# Side-chain swaps in a peroxiredoxin minibinder

The starting design is an 82-residue helical minibinder that rests its first and third helices against a peroxiredoxin from Alphaproteobacteria. All structures and binding changes here are computed, not measured.

Target: MSRPMPDTPAPALSLPLSGGGTWTLNDPKPEHFTMVVFYRGYHCPVCKSYLQALKAVLPKYRDAGFDVIAVSMDDAERAAKTVSEWDLDGLPVGYGLTRAQAEAWGLYLTQAIRDTESAVFSEPGLFWVRADGRLYMAAVANMPWARPDLEFLASKIPFVLQNGYPARGTVS

Starting design: SYKKLDDFLHGKYVLAFKASRKEQRETMQLHRDVLRALRKRLRDLKRRGASKKAIRDLRDFIGFVENMLDHMEPDYKANPNR

Here is the predicted structure of the unmutated complex.
């Protein structure tokens, strides 16, 4: 029962970016954190709302020293549709997450219940990875709507940075 | 492009979770009515030999609307064979 542990090296992650190029976790390093948001894919209406909220709050996270990416197991075509149809220009969207990568991040995987879904896809995950590559925060859920409130998380950033608040949940 | 229709239906879907039961039923019926029309269009596209992209795009959008409807249905799991 593998899960990435807080205050240990985050799993490696490198994948193609919608619009071109390859994205690699913490290359370059963020000022403070990389926030990686795993979502279910283009088929998911709950994900549409969440990623639009993420796009709207993106300047607040960036001003606080965060790099941000949304990631799914979708192919290039579905990722491109996601960006254009959900109005996500300026939000990095990574695609082609493999099953092995999703498992390394401790994500739940779901079998499709419709033709229009991928055969297998990841359920929600939100992670903060420190500039030194160590995992700081993990929020993993099995249900589409069980995600942290992005504005509320952003409100904690000053406390975290100002006090050097340690990663919790470190007992193995 | 289905973007305008998608944005409209999705807007109604998001609001439905905080709406009265009457408004929720109206939103669900709206989605059902749109699905009926989209499925008819899909059959017409296939009959006319439309491009694989056009058929796939419409199929994807139908699936998206179906997912919205499923999430609004309070009895979704009660009896799928009803």
């Amino acid at each position: 029962m593998s899960r990435p542990m807080p205050d240990t090296p985050a799993p490696a992650l490198s994948l193609p970016l919608s619009g071109g190029g390859t994205w690699t976790l913490n290359d370059p390093k963020p000022e403070h954190f990389t926030m990686v948001v795993f979502y279910r894919g283009y088929h998911c209406p709950v994900c549409k709302s969440y990623l639009q909220a993420l796009k709207a709050v993106l300047p607040k996270y960036r001003d606080a020293g965060f790099d941000v990416i949304a990631v799914s197991m979708d192919d290039a075509e579905r990722a491109a549709k996601t960006v254009s149809e959900w109005d996500l220009d300026g939000l990095p969207v990574g695609y082609g997450l493999t099953r092995a990568q999703a498992e390394a991040w401790g994500l739940y995987l779901t079998q499709a219940i419709r033709d229009t879904e991928s055969a297998v896809f990841s359920e929600p995950g939100l992670f903060w990875v420190r500039a030194d590559g160590r995992l700081y925060m993990a929020a993993v859920a099995n249900m589409p709507w069980a995600r942290p409130d992005l504005e509320f998380l952003a409100s904690k950033i000053p406390f975290v940075l100002q006090n050097g608040y340690p990663a919790r949940g470190t007992v193995s | 492009s289905y973007k305008k229709l998608d944005d409209f239906l999705h807007g109604k879907y998001v609001l439905a979770f905080k709406a009265s039961r009457k408004e929720q039923r109206e939103t669900m019926q709206l989605h059902r009515d749109v699905l009926r029309a989209l499925r008819k269009r899909l059959r017409d596209l296939k009959r006319r030999g439309a491009s694989k992209k056009a058929i796939r795009d419409l199929r994807d959008f139908i699936g998206f609307v179906e997912n919205m409807l499923d999430h609004m249905e309070p009895d979704y799991k009660a009896n799928p064979n009803r």

Binder H10, Y13, F64, N67 and M68 gather around target P45. Salt bridges surround this patch, including binder D7 to target K48, D60 to target R78 and K81, and E66 and D70 to target R114. Each step alters the reference, meaning the best binder so far.

## Step 1: D to S at position 6, K to L at 12, L to A at 58

Is this variant a stronger binder than the reference, or a weaker one?

Prediction: Much stronger, and it becomes the reference. S6 trades a salt bridge with target K48 for a hydrogen bond and removes a negative charge beside target E85. That may relieve repulsion, though helix-friendly L12 and A58, neither in steady contact, could also contribute.

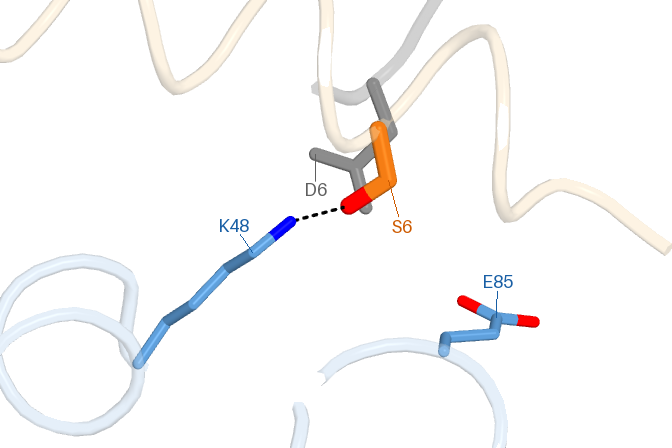
D to S at position 6 near target K48 and E85, with the old side chain gray, the new orange and target residues blue. Only one of the repeated predictions is pictured each time, with dashes for its possible hydrogen bonds; some don't hold up in repeat predictions, and the text doesn't count them.

## Step 2: G to K at position 11, D to E at 44, H to F at 71

Could you explain how these swaps affect recognition of the target?

Prediction: Recognition looks essentially the same. Positions 11 and 44 stay off the interface. Where H71 grazes target P45 and V46, F71 nestles against both, plus P144 and W145, without evident benefit.

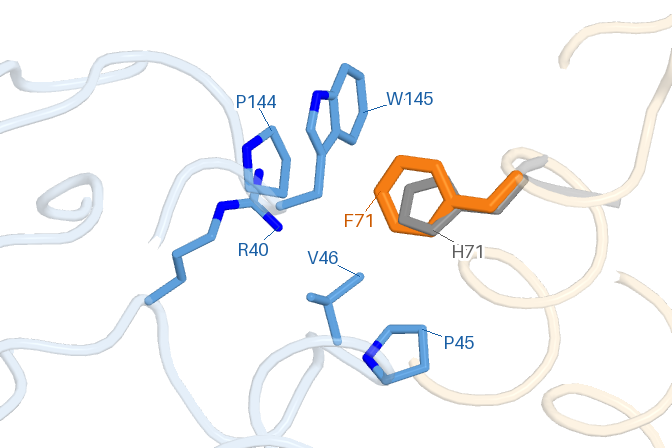
H to F at position 71 near target P45, V46, P144 and W145.

## Step 3: D to N at position 7, F to I at 64, N to W at 67

With these swaps, is binding tightened or loosened?

Prediction: Greatly loosened, with no reliable placement of the binder. Possible causes include losing D7's bridge to target K48, removing F64's ring from target H43, P45 and W86, and crowding position 67.

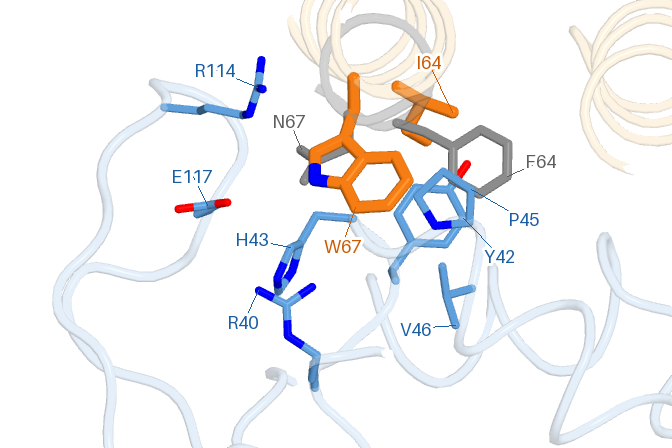
F to I at position 64 and N to W at 67 near target H43, P45 and E117.

## Step 4: K to S at position 53

Which describes this variant: stronger or weaker?

Prediction: Neither; it binds equivalently. K53 only brushes target E77, so serine probably gives up little.

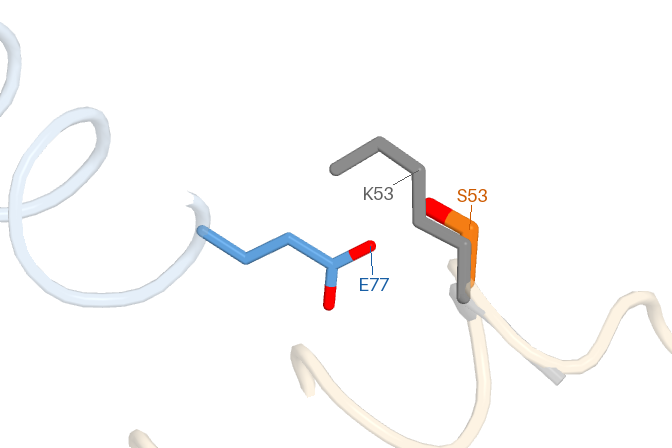
K to S at position 53 near target E77.

## Step 5: K to Q at position 3, D to H at 60, D to N at 70

What happens to recognition here?

Prediction: It suffers badly, and the binder's placement is uncertain. The swaps remove charges that pair with target D87, R78, K81 and R114, plausibly too many anchors at once.

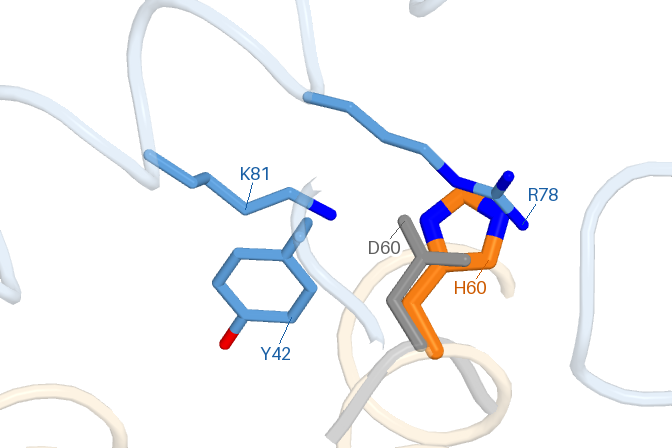
D to H at position 60, overlaid on the reference pose, near target Y42, R78 and K81.

## Step 6: D to A at position 70

Does this swap tighten or loosen binding?

Prediction: Seemingly neither. The salt bridge to target R114 disappears, but binder N67 gains a hydrogen bond to that arginine, perhaps compensating.

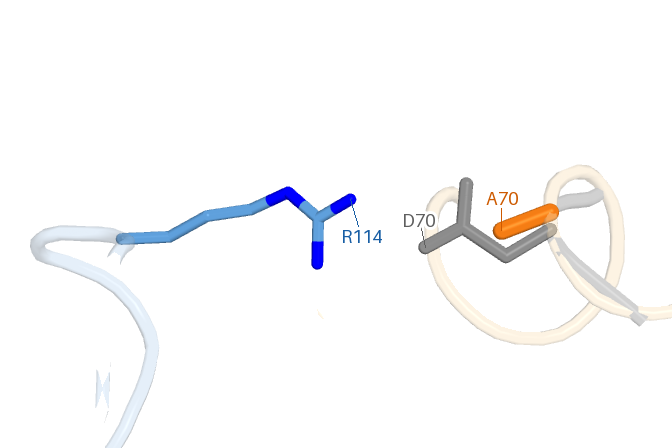
D to A at position 70 near target R114.

## Step 7: D to P at position 7, F to M at 61, D to E at 70

Is the result a stronger binder or a weaker one?

Prediction: A far weaker one, without a trustworthy pose. Proline cannot keep D7's bridge to target K48 and may distort the first helix, though its effect is not isolated.

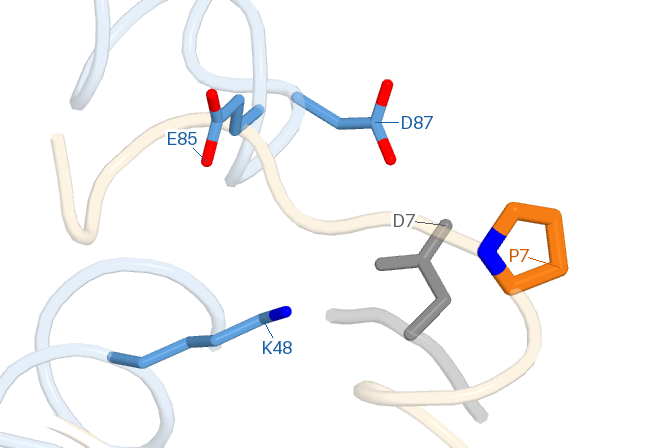
D to P at position 7, overlaid on the reference pose, near target K48, E85 and D87.

## Step 8: D to E at position 33

How does this swap affect recognition?

Prediction: It looks about the same. This second-helix site keeps its charge, and neither side chain steadily meets the target.

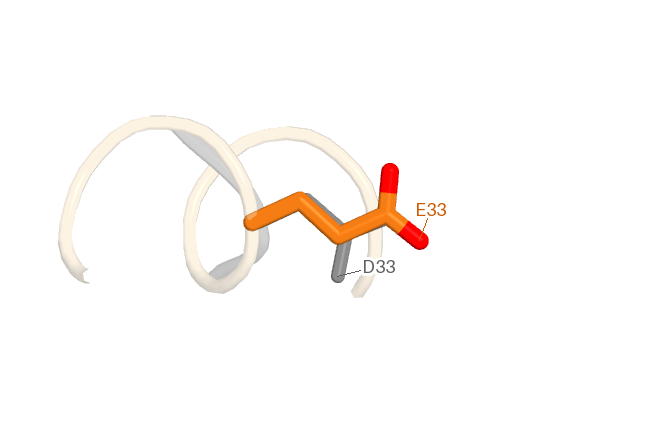
D to E at position 33, with no target residue nearby.

## Step 9: D to H at position 7, F to W at 61, H to F at 71

Is binding tightened or loosened?

Prediction: Sharply loosened, by the look of it. H7 replaces the salt bridge with hydrogen bonds to target K48 and D87, W61 skims target Y42 and E85, and F71 sits as in step 2. These contacts do not readily explain the drop.

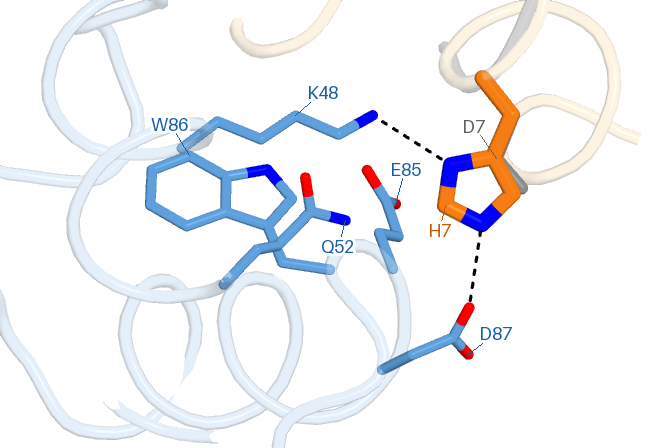
D to H at position 7 near target K48 and D87.

## Step 10: D to H at position 7

Alone, does this make a stronger binder or a weaker one?

Prediction: Neither. H7 again hydrogen-bonds to target K48 and D87, and leans on W86, perhaps offsetting the lost bridge. With F71 tolerated earlier, step 9's loss likely reflects bulky W61 or the combination.

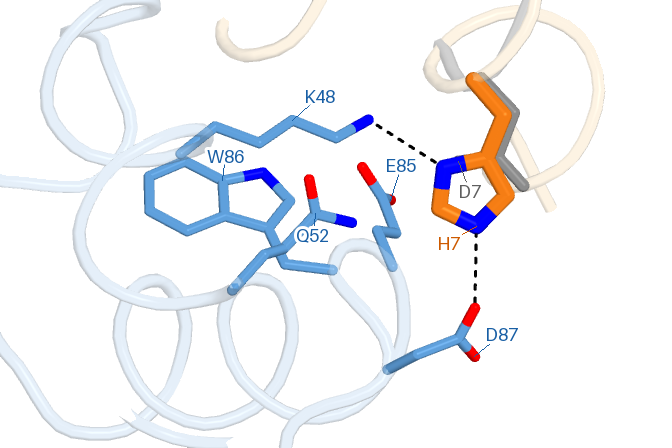
D to H at position 7 near target K48, W86 and D87.

## Step 11: N to R at position 67

Could you help me understand the effect on recognition?

Prediction: Recognition suffers. Arginine forms a salt bridge with target E117 but gives up asparagine's contact with target H43 and brings positive charge near target R114. Binder F64 also loses its packing against H43, suggesting a poorer fit.

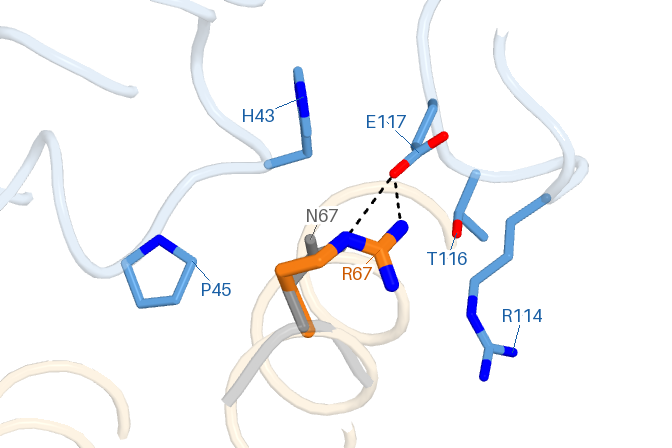
N to R at position 67 near target H43, R114 and E117.

## Step 12: R to S at position 56, D to A at 60, I to F at 62

Do these swaps tighten or loosen binding?

Prediction: They loosen it greatly. R56's bridges to target D75 and E77 vanish, as do D60's to target R78 and K81. Those losses probably outweigh the change at peripheral position 62.

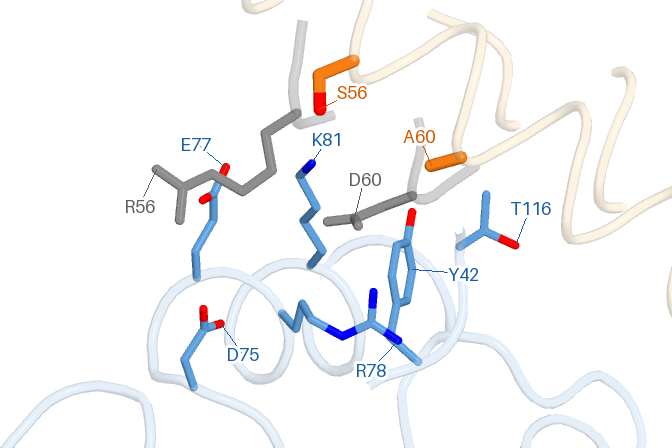
R to S at position 56 and D to A at 60 near target D75, E77, R78 and K81.

## Step 13: R to N at position 56, D to Y at 60, N to V at 67

Is this binder stronger or weaker than the reference?

Prediction: Far weaker. Y60 hydrogen-bonds to the backbone of target Y42, but the same four bridges are gone, and V67 cannot hydrogen-bond to target E117. Neutral replacements seem ill suited to this charged surface.

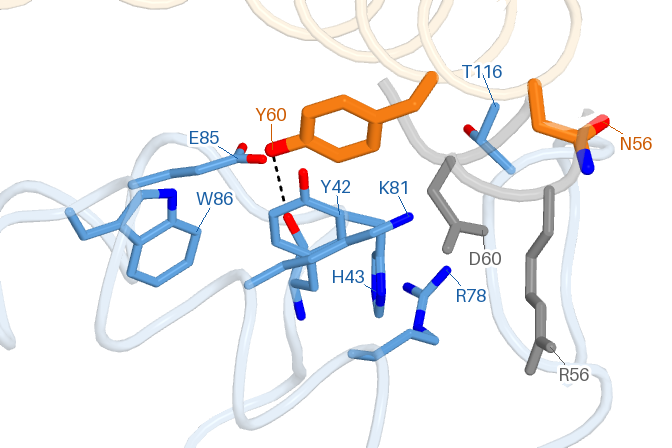
R to N at position 56 and D to Y at 60 near target Y42, R78 and K81.

## Step 14: K to R at position 3, V to Y at 14, G to T at 63

What do these swaps do to recognition?

Prediction: It suffers severely. The binder shifts, R3 lacks lysine's contacts with target E85 and D87, and Y14 only grazes target P45. All three residues grow, which may disturb the seating.

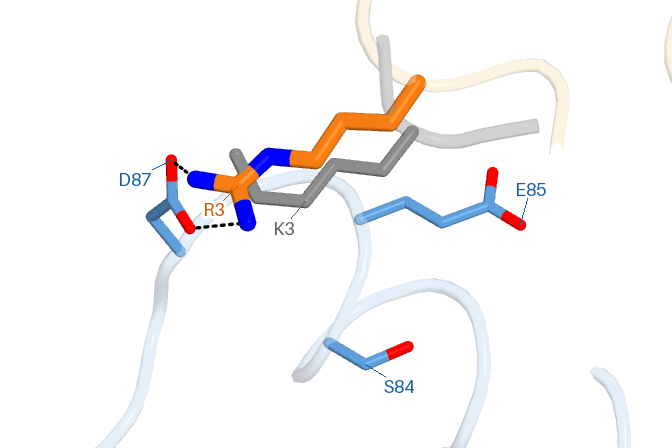
K to R at position 3 near target E85 and D87.

## Step 15: G to T at position 63

With this swap alone, is binding tightened or loosened?

Prediction: Seemingly neither. Glycine lightly touches target H43 and T116, while threonine rests against target R114. This points to R3, Y14 or the combination in step 14.

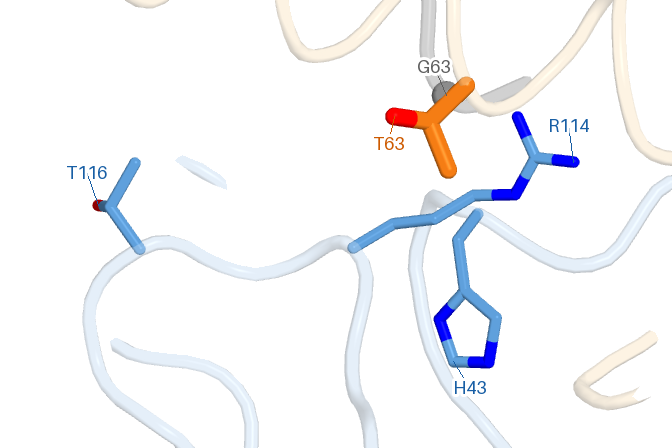
G to T at position 63 near target H43, R114 and T116.

## Step 16: D to E at position 57, E to N at 66, N to T at 67

Which fits this variant: stronger or weaker?

Prediction: Much weaker. Position 57 loses its bridge to target K81, 66 its bridge to R114, and 67 its hydrogen bond to E117. These polar losses may add up.

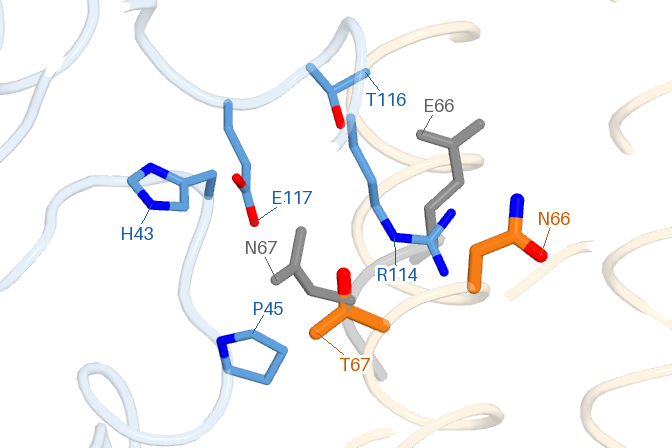
E to N at position 66 and N to T at 67 near target R114, T116 and E117.

## Step 17: A to F at position 16

How does recognition respond to this swap?

Prediction: Recognition improves, and this becomes the reference. Neither residue steadily touches the target, so contacts do not explain the gain. The larger side chain might support the binder's own fold.

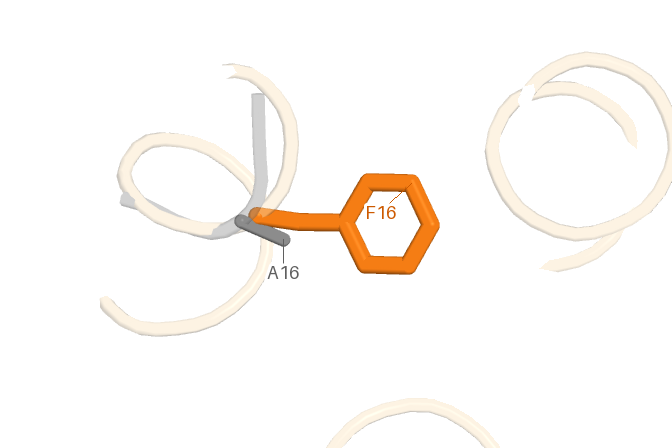
A to F at position 16, with no target residue nearby.

## Step 18: R to M at position 56, F to Y at 61, D to Q at 70

With these swaps, is binding tightened or loosened?

Prediction: Greatly loosened. Y61 hydrogen-bonds to target E85 and Q70 to target R114, but M56 cannot bridge to target D75 and E77. Since step 6 tolerates losing D70's charge, positions 56 and 61 are likelier causes.

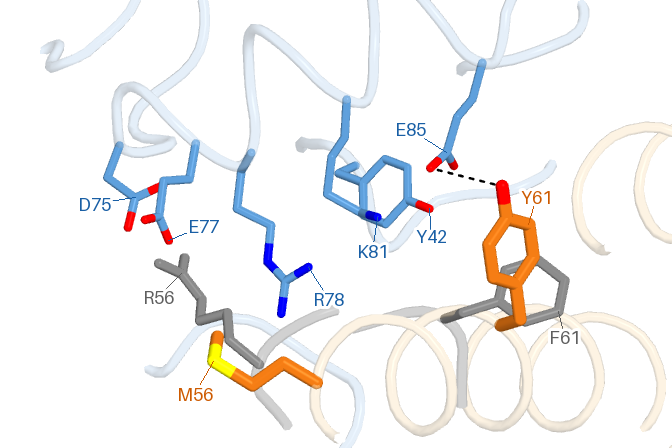
R to M at position 56 and F to Y at 61 near target D75, E77 and E85.

## What does this target want from a binder?

The best design carries the swaps of steps 1 and 17, giving S6, L12, F16 and A58, and is predicted to bind far better than the start.

Final design: SYKKLSDFLHGLYVLFFKASRKEQRETMQLHRDVLRALRKRLRDLKRRGASKKAIRDARDFIGFVENMLDHMEPDYKANPNR

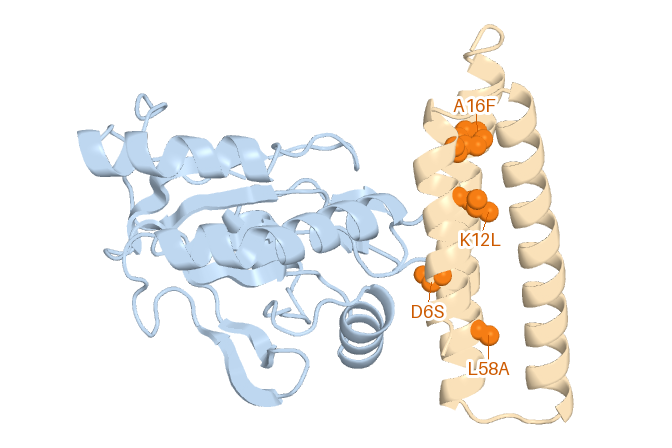
The final complex, with the target pale blue, the binder pale orange and changed side chains as orange spheres.

The predictions favor keeping binder H10, Y13, aromatic F64 and M68 around target P45, although only F64 among them is ever swapped. Beside them, position 67 seems to prefer compact, polar asparagine. They also favor matched charges: positive R56 facing target D75 and E77, negative D57 and D60 at target K81, negative E66 at target R114, and K3 at target D87. That evidence comes from grouped swaps.

Binder position 7 accepts histidine, 63 threonine and 70 alanine. Predicted gains accompany a small neutral residue at 6 and hydrophobic residues away from the interface. The predictions discourage arginine at 67 and stripping several salt bridges together, and, less certainly, proline at 7 or larger rings at 61.